Fitting a nanobody to a DUF45 domain-containing protein

A surface that mixes greasy and charged side chains poses a chemical problem: a binder must cover the hydrocarbon without stranding charges away from water. The target here, a DUF45 domain-containing protein from Thermoprotei, offers such a site, built mostly from helices. The binder is a nanobody of 125 residues. All structures and changes in binding below are computed, not measured.

Target sequence: MRDRSLESFKEVIKKILDAYRLQLGVDEDVKIKIRRYRTRAAFSNIKTKTIYINKELLDLGEETLKYLILHELIHIKLNTKYHNGEFHSILSRFISPEEITIIRRNISERLLKIKS

Starting nanobody: DVQLVESGGGLVNPGGSLRLSCAASGRTSDTIDMGWFRQAPGKEREFVVAIGLLGSTYDAVSLEGRFTISRDNAKNTVYLQINSLRPEDTAVYYCASGLLLFGSRFRDVLGYDYWGQGTLVTVSS

A model of the two together, with the target as the first chain:
Amino acid sequence: MRDRSLESFKEVIKKILDAYRLQLGVDEDVKIKIRRYRTRAAFSNIKTKTIYINKELLDLGEETLKYLILHELIHIKLNTKYHNGEFHSILSRFISPEEITIIRRNISERLLKIKS
Amino acid sequence: DVQLVESGGGLVNPGGSLRLSCAASGRTSDTIDMGWFRQAPGKEREFVVAIGLLGSTYDAVSLEGRFTISRDNAKNTVYLQINSLRPEDTAVYYCASGLLLFGSRFRDVLGYDYWGQGTLVTVSS
């Protein structure tokens, strides 16, 4: 699982990002950076239009990767760091609350292992 | 636009094996999640198996692992290996592609935006 090359993940991430950009109407170029973090799954810098993804989460499966990209891209689209009603309205078009719960649990379990 | 073309169908004996192919062309950036469905005469189209870009697979529980999906992203092609063929596997098999599917949507015909014309598999008795 963790042996998949970083270049292979970058190719998948770019395809997922471009598909979400099309569906959300984000015409701007958006950068992806993959870094190691101890406590964060992903985040975005709205000013630089950059999404940061925790390298330690890349092998948790495609749904986790899709979720992280989508979640951060919505922040860029809305130009806000807050999870307001519009954020949730957009997110719910793609994924149910039950699916989010499963994904977040898997992320939390991985981050706890990293901390230990 | 995406075009999906299935091939490899035909007449096979019970217990045999068959490999179906689905080649995608056109806007292949839209071929992220891929699935196989089948429709037997007089029945609704049913889910068989699906695969995501990273190779995660989703299968129908009732098919007992006899159906294996794989993909070659460089060729924009997915494959369906069918083993231990039975008369009830006789159906038209459809390839489908969708975008950004989660959970149960992989198994739902409504999750897929593009469909092939189908290829007929007949299992003789």

Numbering runs sequentially along each chain and follows no antibody scheme. At the start, the nanobody's CDR1 loop lies by target Lys15 and Lys66, CDR2 gathers around target Glu62, and CDR3 reaches from target Ala19 to Ile95. Each trial mutates the parent, meaning the best nanobody so far, and is compared with it.

Trial 1. Problem: Is the F102L variant a poorer binder than the parent? Solution: No, it is predicted to be a better one, and F102L is carried forward. In CDR3, Phe102 lies against target Glu63, Lys66, Tyr67, Phe94 and Ile95. Leucine gives up Tyr67 and Phe94, and CDR2 loses some packing. However, binder Leu99 now reaches target Gln23, and the backbone of binder Ser104 hydrogen-bonds to target Glu99. The smaller side chain may let CDR3 settle more comfortably.

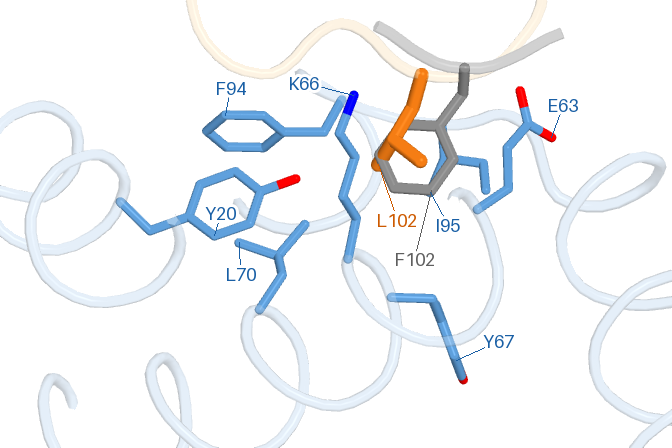
F102L, with the old side chain in gray, the new in orange and target residues, including Glu63, Lys66, Tyr67, Phe94 and Ile95, in blue. Each close-up shows one of several predicted models, with close polar atoms joined by dashes; only those that persist from model to model count as bonds in the text.

Trial 2. Problem: Does D30S help or hurt? Solution: Neither, by prediction, so the parent stays. Asp30 in CDR1 only grazes target Lys15, and serine makes no lasting contact. The acid apparently contributes little.

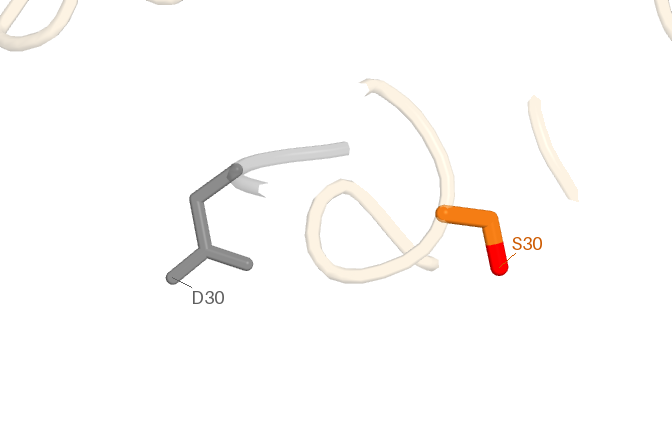
D30S, with the old binder laid onto the new pose and no target residue near enough to draw.

Trial 3. Problem: Is the R105P variant a stronger binder? Solution: No, it is predicted to be weaker and is dropped. Arg105 in CDR3 hydrogen-bonds to the backbone of target Arg93, whereas proline merely brushes target Phe94. Proline has no hydrogen-bond donor and restricts the loop, and either could matter.

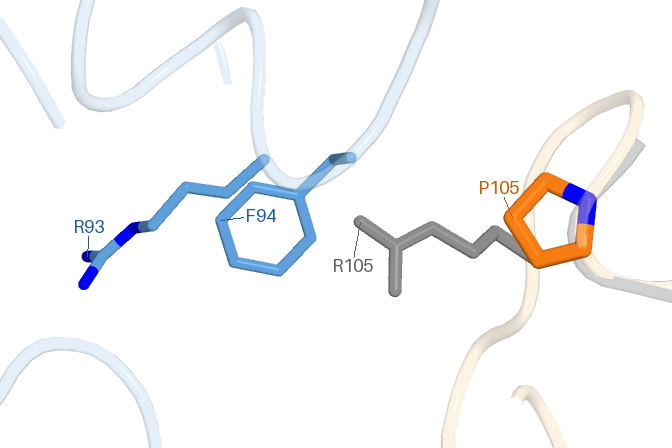
R105P near target Arg93 and Phe94.

Trial 4. Problem: Which tag fits L101M/L102P: better, worse or tie? Solution: Worse, and by a wide predicted margin. In the parent's CDR3, the backbone of Leu101 hydrogen-bonds to target Lys66, while Leu102 rests on target Glu63, Lys66 and Ile95. The variant has no reliable modelled placement and is discarded. Proline might distort this stretch, but its effect cannot be separated from methionine's.

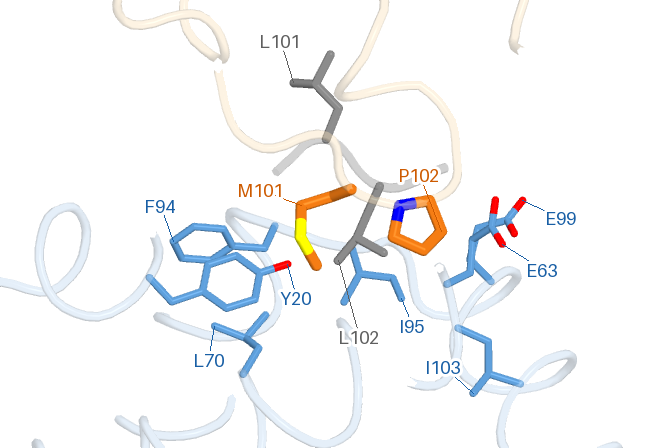
L101M/L102P with target residues including Tyr20, Glu63, Phe94 and Ile95.

Trial 5. Problem: Does R105N make a poorer binder than the parent? Solution: Yes, a far poorer one is predicted, and the parent stands. Where Arg105 bonds to the backbone of target Arg93, the asparagine variant cannot be positioned with confidence. Asparagine can donate hydrogen bonds, so arginine's reach or charge is probably needed too.

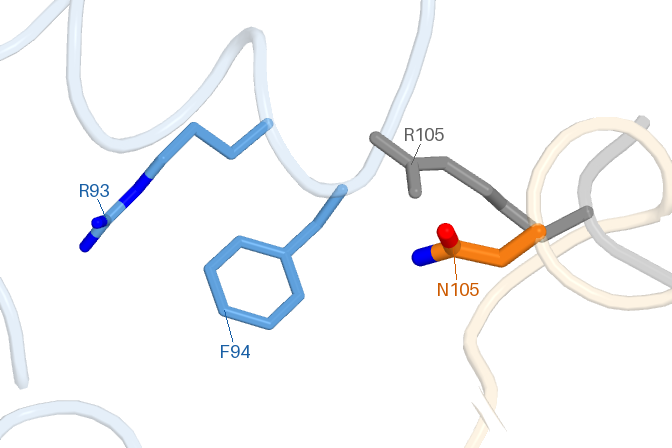
R105N beside target Arg93 and Phe94.

Trial 6. Problem: Does D30R/V109A help or hurt? Solution: It greatly helps predicted binding and becomes the parent. Position 30 trades a glancing touch on target Lys15 for one on target Leu22, while position 109 in CDR3 has no stable contact before or after. Elsewhere, binder Leu53 gains packing on target Lys15 and Ile16, and binder Leu99 on Leu22. Closer hydrophobic seating may explain the gain, though neither mutation can be credited alone.

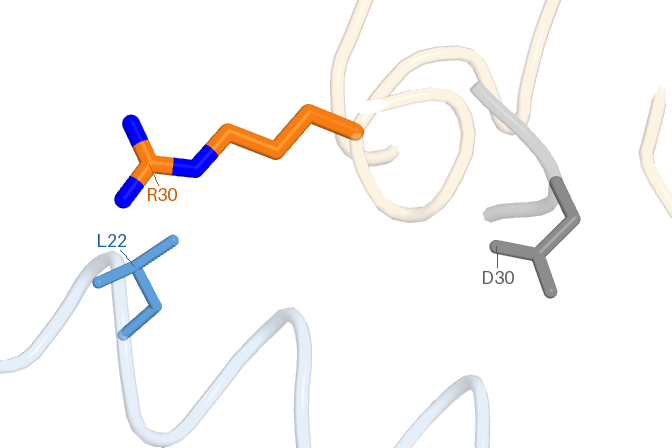
D30R near target Leu22, with the old binder laid onto the new pose.

Trial 7. Problem: Is the R105F variant a stronger binder? Solution: No, it is expected to be much weaker and is set aside. Phenylalanine lies against target Phe94 and Ile95, and the backbone of binder Leu99 gains a hydrogen bond to target Gln23. Yet the bond to the backbone of target Arg93 is gone, and hydrophobic contact seems a poor substitute.

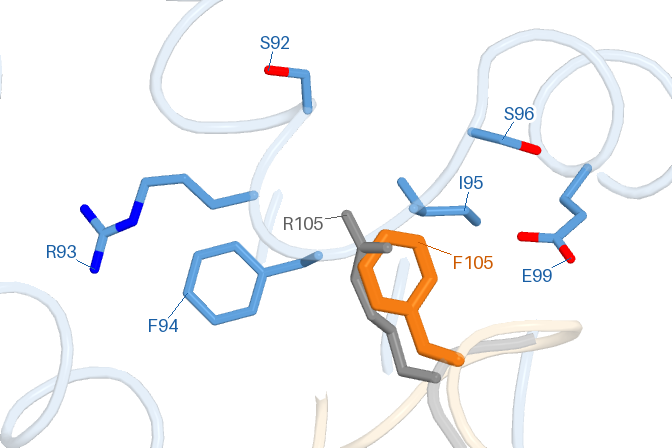
R105F with target Arg93, Phe94 and Ile95.

Trial 8. Problem: Is L102F/S104P better, worse or a tie? Solution: Far worse in the prediction, so neither mutation is kept. Phe102 regains target Tyr67 and Phe94. Ser104 bonds to target Glu99 through both backbone and side chain, but proline can do neither and hardly meets it. The nanobody shifts, and its Leu53 and Leu100 leave target Ile16 while its Leu99 leaves target Leu22. Both added bulk and lost bonds could contribute.

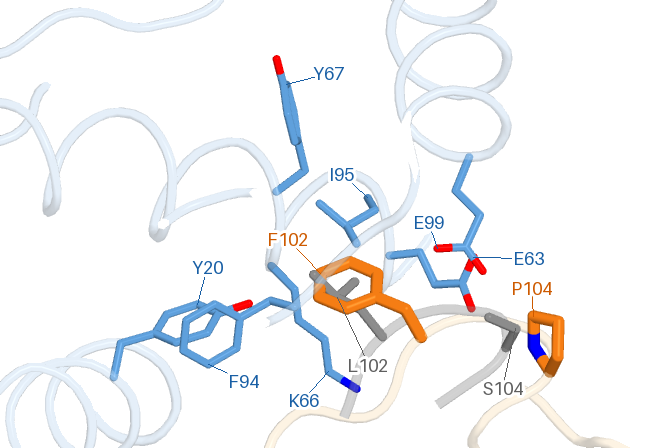
L102F/S104P with target residues including Tyr67, Phe94 and Glu99.

Trial 9. Problem: Is the L53R/R105Q variant a poorer binder than the parent? Solution: Yes, it is computed to be far poorer and is rejected. Leu53 in CDR2 covers target Val12, Lys15 and Ile16, and its backbone bonds to target Glu62. Arginine would bring a positive charge to this greasy patch, beside a lysine, while glutamine replaces the arginine that holds target Arg93. No trustworthy pose emerges, and either mutation could be responsible.

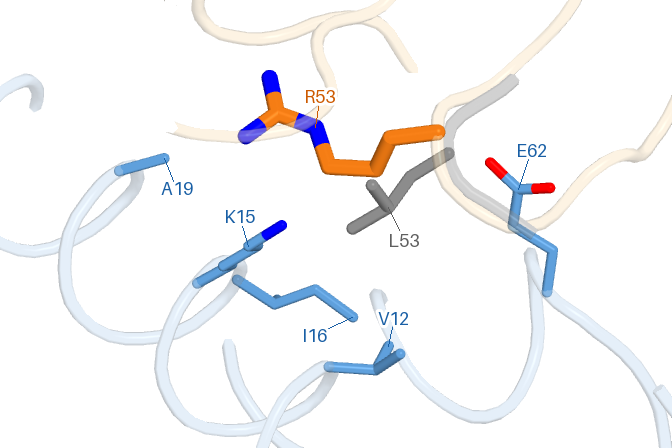
L53R near target Val12, Lys15 and Ile16, with the variant laid onto the earlier design's pose.

Trial 10. Problem: Does S56A/S104Y help or hurt? Solution: It badly hurts predicted binding, and the parent remains. Ser56 in CDR2 hydrogen-bonds to target Glu62, which alanine scarcely touches. Tyr104 leans on target Glu99 without serine's bonds. Binder Ile32 gains packing on target Lys15, but Leu53 and Leu99 lose target Ile16 and Leu22. Both glutamates lose polar partners, a likely cost that cannot be divided between the mutations.

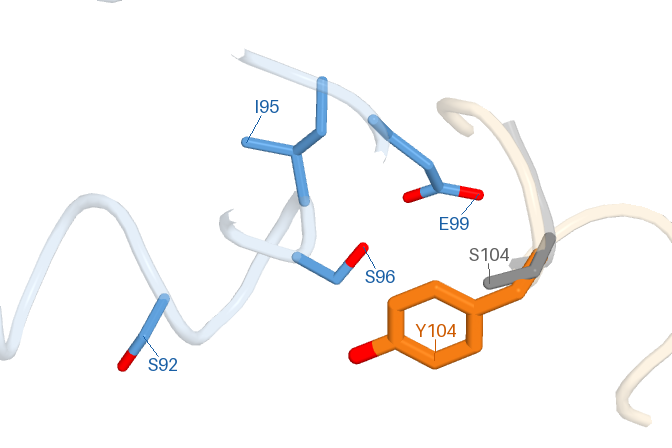
S104Y with target Ser92, Ile95, Ser96 and Glu99.

Trial 11. Problem: Is the F106Y variant a stronger binder? Solution: No, it is modelled as weaker and is not kept. Phe106 in CDR3 skims target Glu62 and Lys66. Tyrosine adds a hydrogen bond to Lys66, but binder Leu53 comes off target Ile16. A bond to a lysine that water can already satisfy may not repay lost packing.

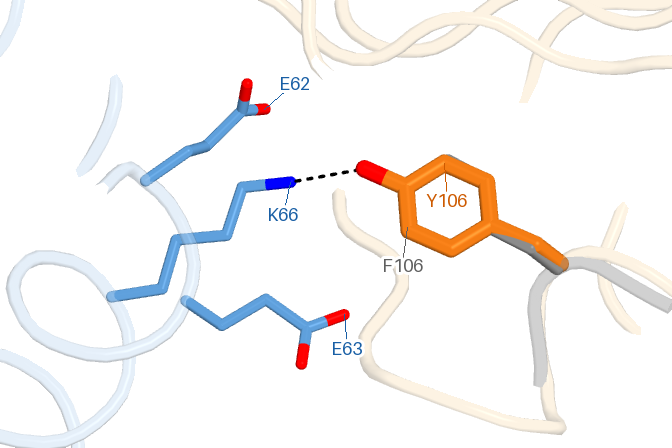
F106Y beside target Glu62, Glu63 and Lys66.

Trial 12. Problem: Which tag suits I32L/S56T: better, worse or tie? Solution: Better, as predicted, and it becomes the parent. Ile32 in CDR1 only brushes target Lys15 and Ala19, whereas leucine settles against Lys15, whose long hydrocarbon stem suits a greasy partner. Threonine retains a hydroxyl and all of serine's contacts with target Glu62. Improved packing with preserved bonds is a plausible explanation, but neither mutation is tested alone.

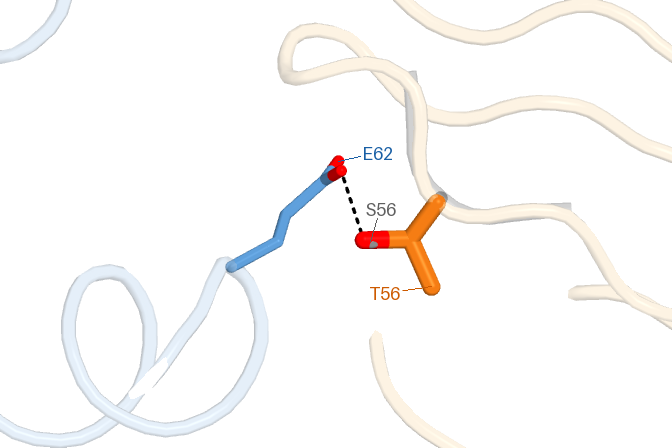
S56T beside target Glu62.

Trial 13. Problem: Is T31V/G52S a poorer binder than the parent? Solution: Yes, much poorer by prediction, so it is dropped. Position 31 in CDR1 makes no persistent contact either way. In CDR2, Ser52 hydrogen-bonds to target Glu62, which glycine only grazes. However, binder Leu32 loses target Lys15, and Leu53 loses target Val12 and Ile16. Either mutation may disturb the loops that present these leucines.

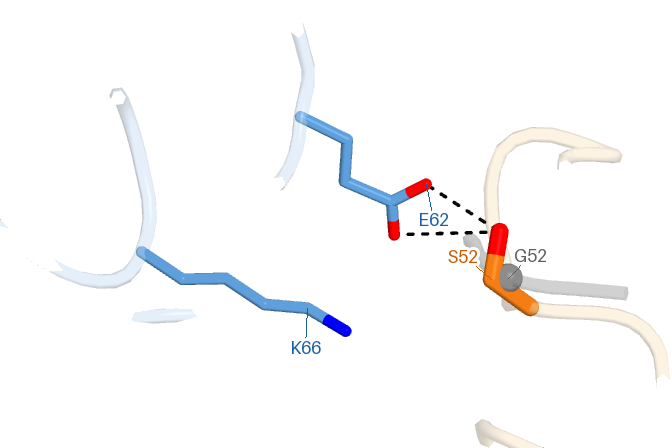
G52S with target Glu62 and Lys66.

Trial 14. Problem: Does R30D/L102I help or hurt? Solution: It hurts, with a large predicted loss, and the parent is retained. Arg30 rests on target Leu22 in this parent, while aspartate finds no steady partner, and binder Leu32 slips off target Lys15. Ile102 touches the same target residues as leucine, so the contacts reveal no fault there. A loosened CDR1 is plausible, though isoleucine's different branching could also matter.

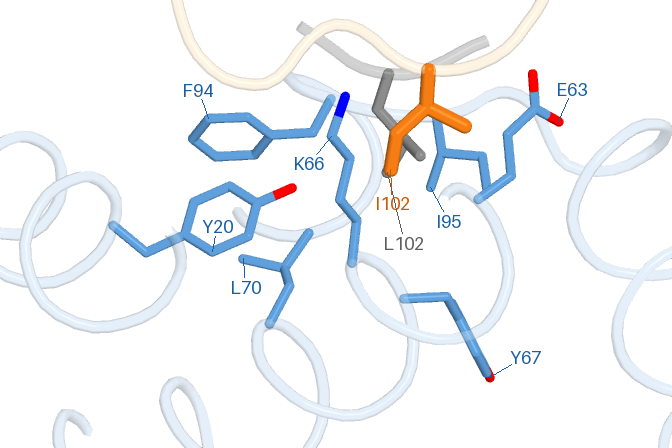
L102I with target residues including Glu63, Lys66 and Ile95.

Trial 15. Problem: Is the G52S/F106Y variant a stronger binder? Solution: No, it is predicted to be weaker and is not adopted. Light touches become hydrogen bonds, from Ser52 to target Glu62 and from Tyr106 to target Lys66, and CDR3 gains contacts with target Gln23 and Phe94. But binder Leu32 leaves target Lys15, and binder Asp33 loses its salt bridge to Lys66, although it also escapes the like charge of Glu62. The new bonds appear not to offset the CDR1 losses.

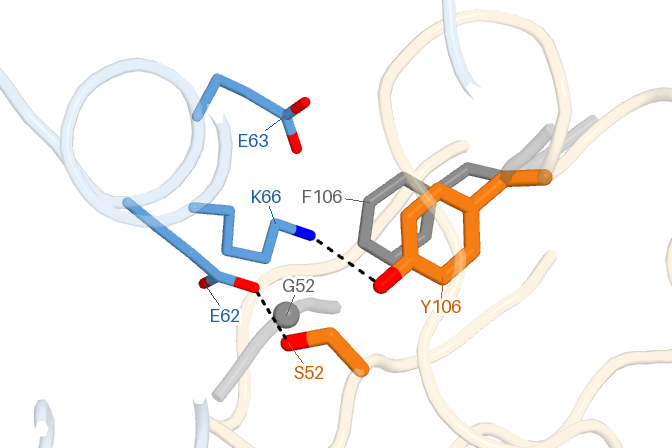
G52S/F106Y with target Glu62, Glu63 and Lys66.

The best design overall comes from trial 12 and carries D30R/I32L/S56T/F102L/V109A. It is predicted to bind far better than the starting nanobody, with a confidently modelled interface.

Final nanobody: DVQLVESGGGLVNPGGSLRLSCAASGRTSRTLDMGWFRQAPGKEREFVVAIGLLGTTYDAVSLEGRFTISRDNAKNTVYLQINSLRPEDTAVYYCASGLLLLGSRFRDALGYDYWGQGTLVTVSS

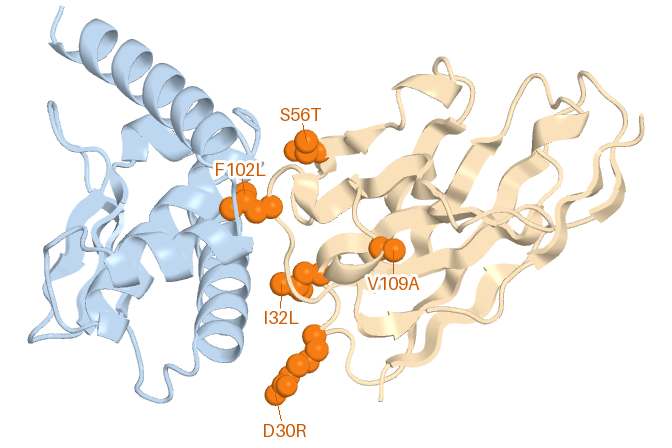
The final complex, with the target in pale blue, the binder in pale orange and side chains that differ from the start as orange spheres.

What does this target want from a binder? The predictions favor aliphatic cover for the helix running from target Val12 to Gln23, supplied by binder Leu32, Leu53, Leu54, Leu99 and Leu100, with Arg30 resting on target Leu22. At binder position 102, against target Glu63, Lys66 and Ile95, they prefer leucine to phenylalanine.

On the polar side, they favor small hydroxyl-bearing residues at binder positions 56 and 104, facing target Glu62 and Glu99, and arginine at 105 to reach the backbone of target Arg93. Binder Tyr58 bonds to target Glu63, Asp33 pairs with target Lys66, and the backbones of CDR2 and CDR3 add bonds to Glu62, Glu63 and Lys66.

The predictions argue against replacing Arg105, and every variant that puts proline into CDR3 fares worse. They also discourage extra hydroxyls at binder positions 52 and 106, where new hydrogen bonds come with lost leucine packing on the target helix.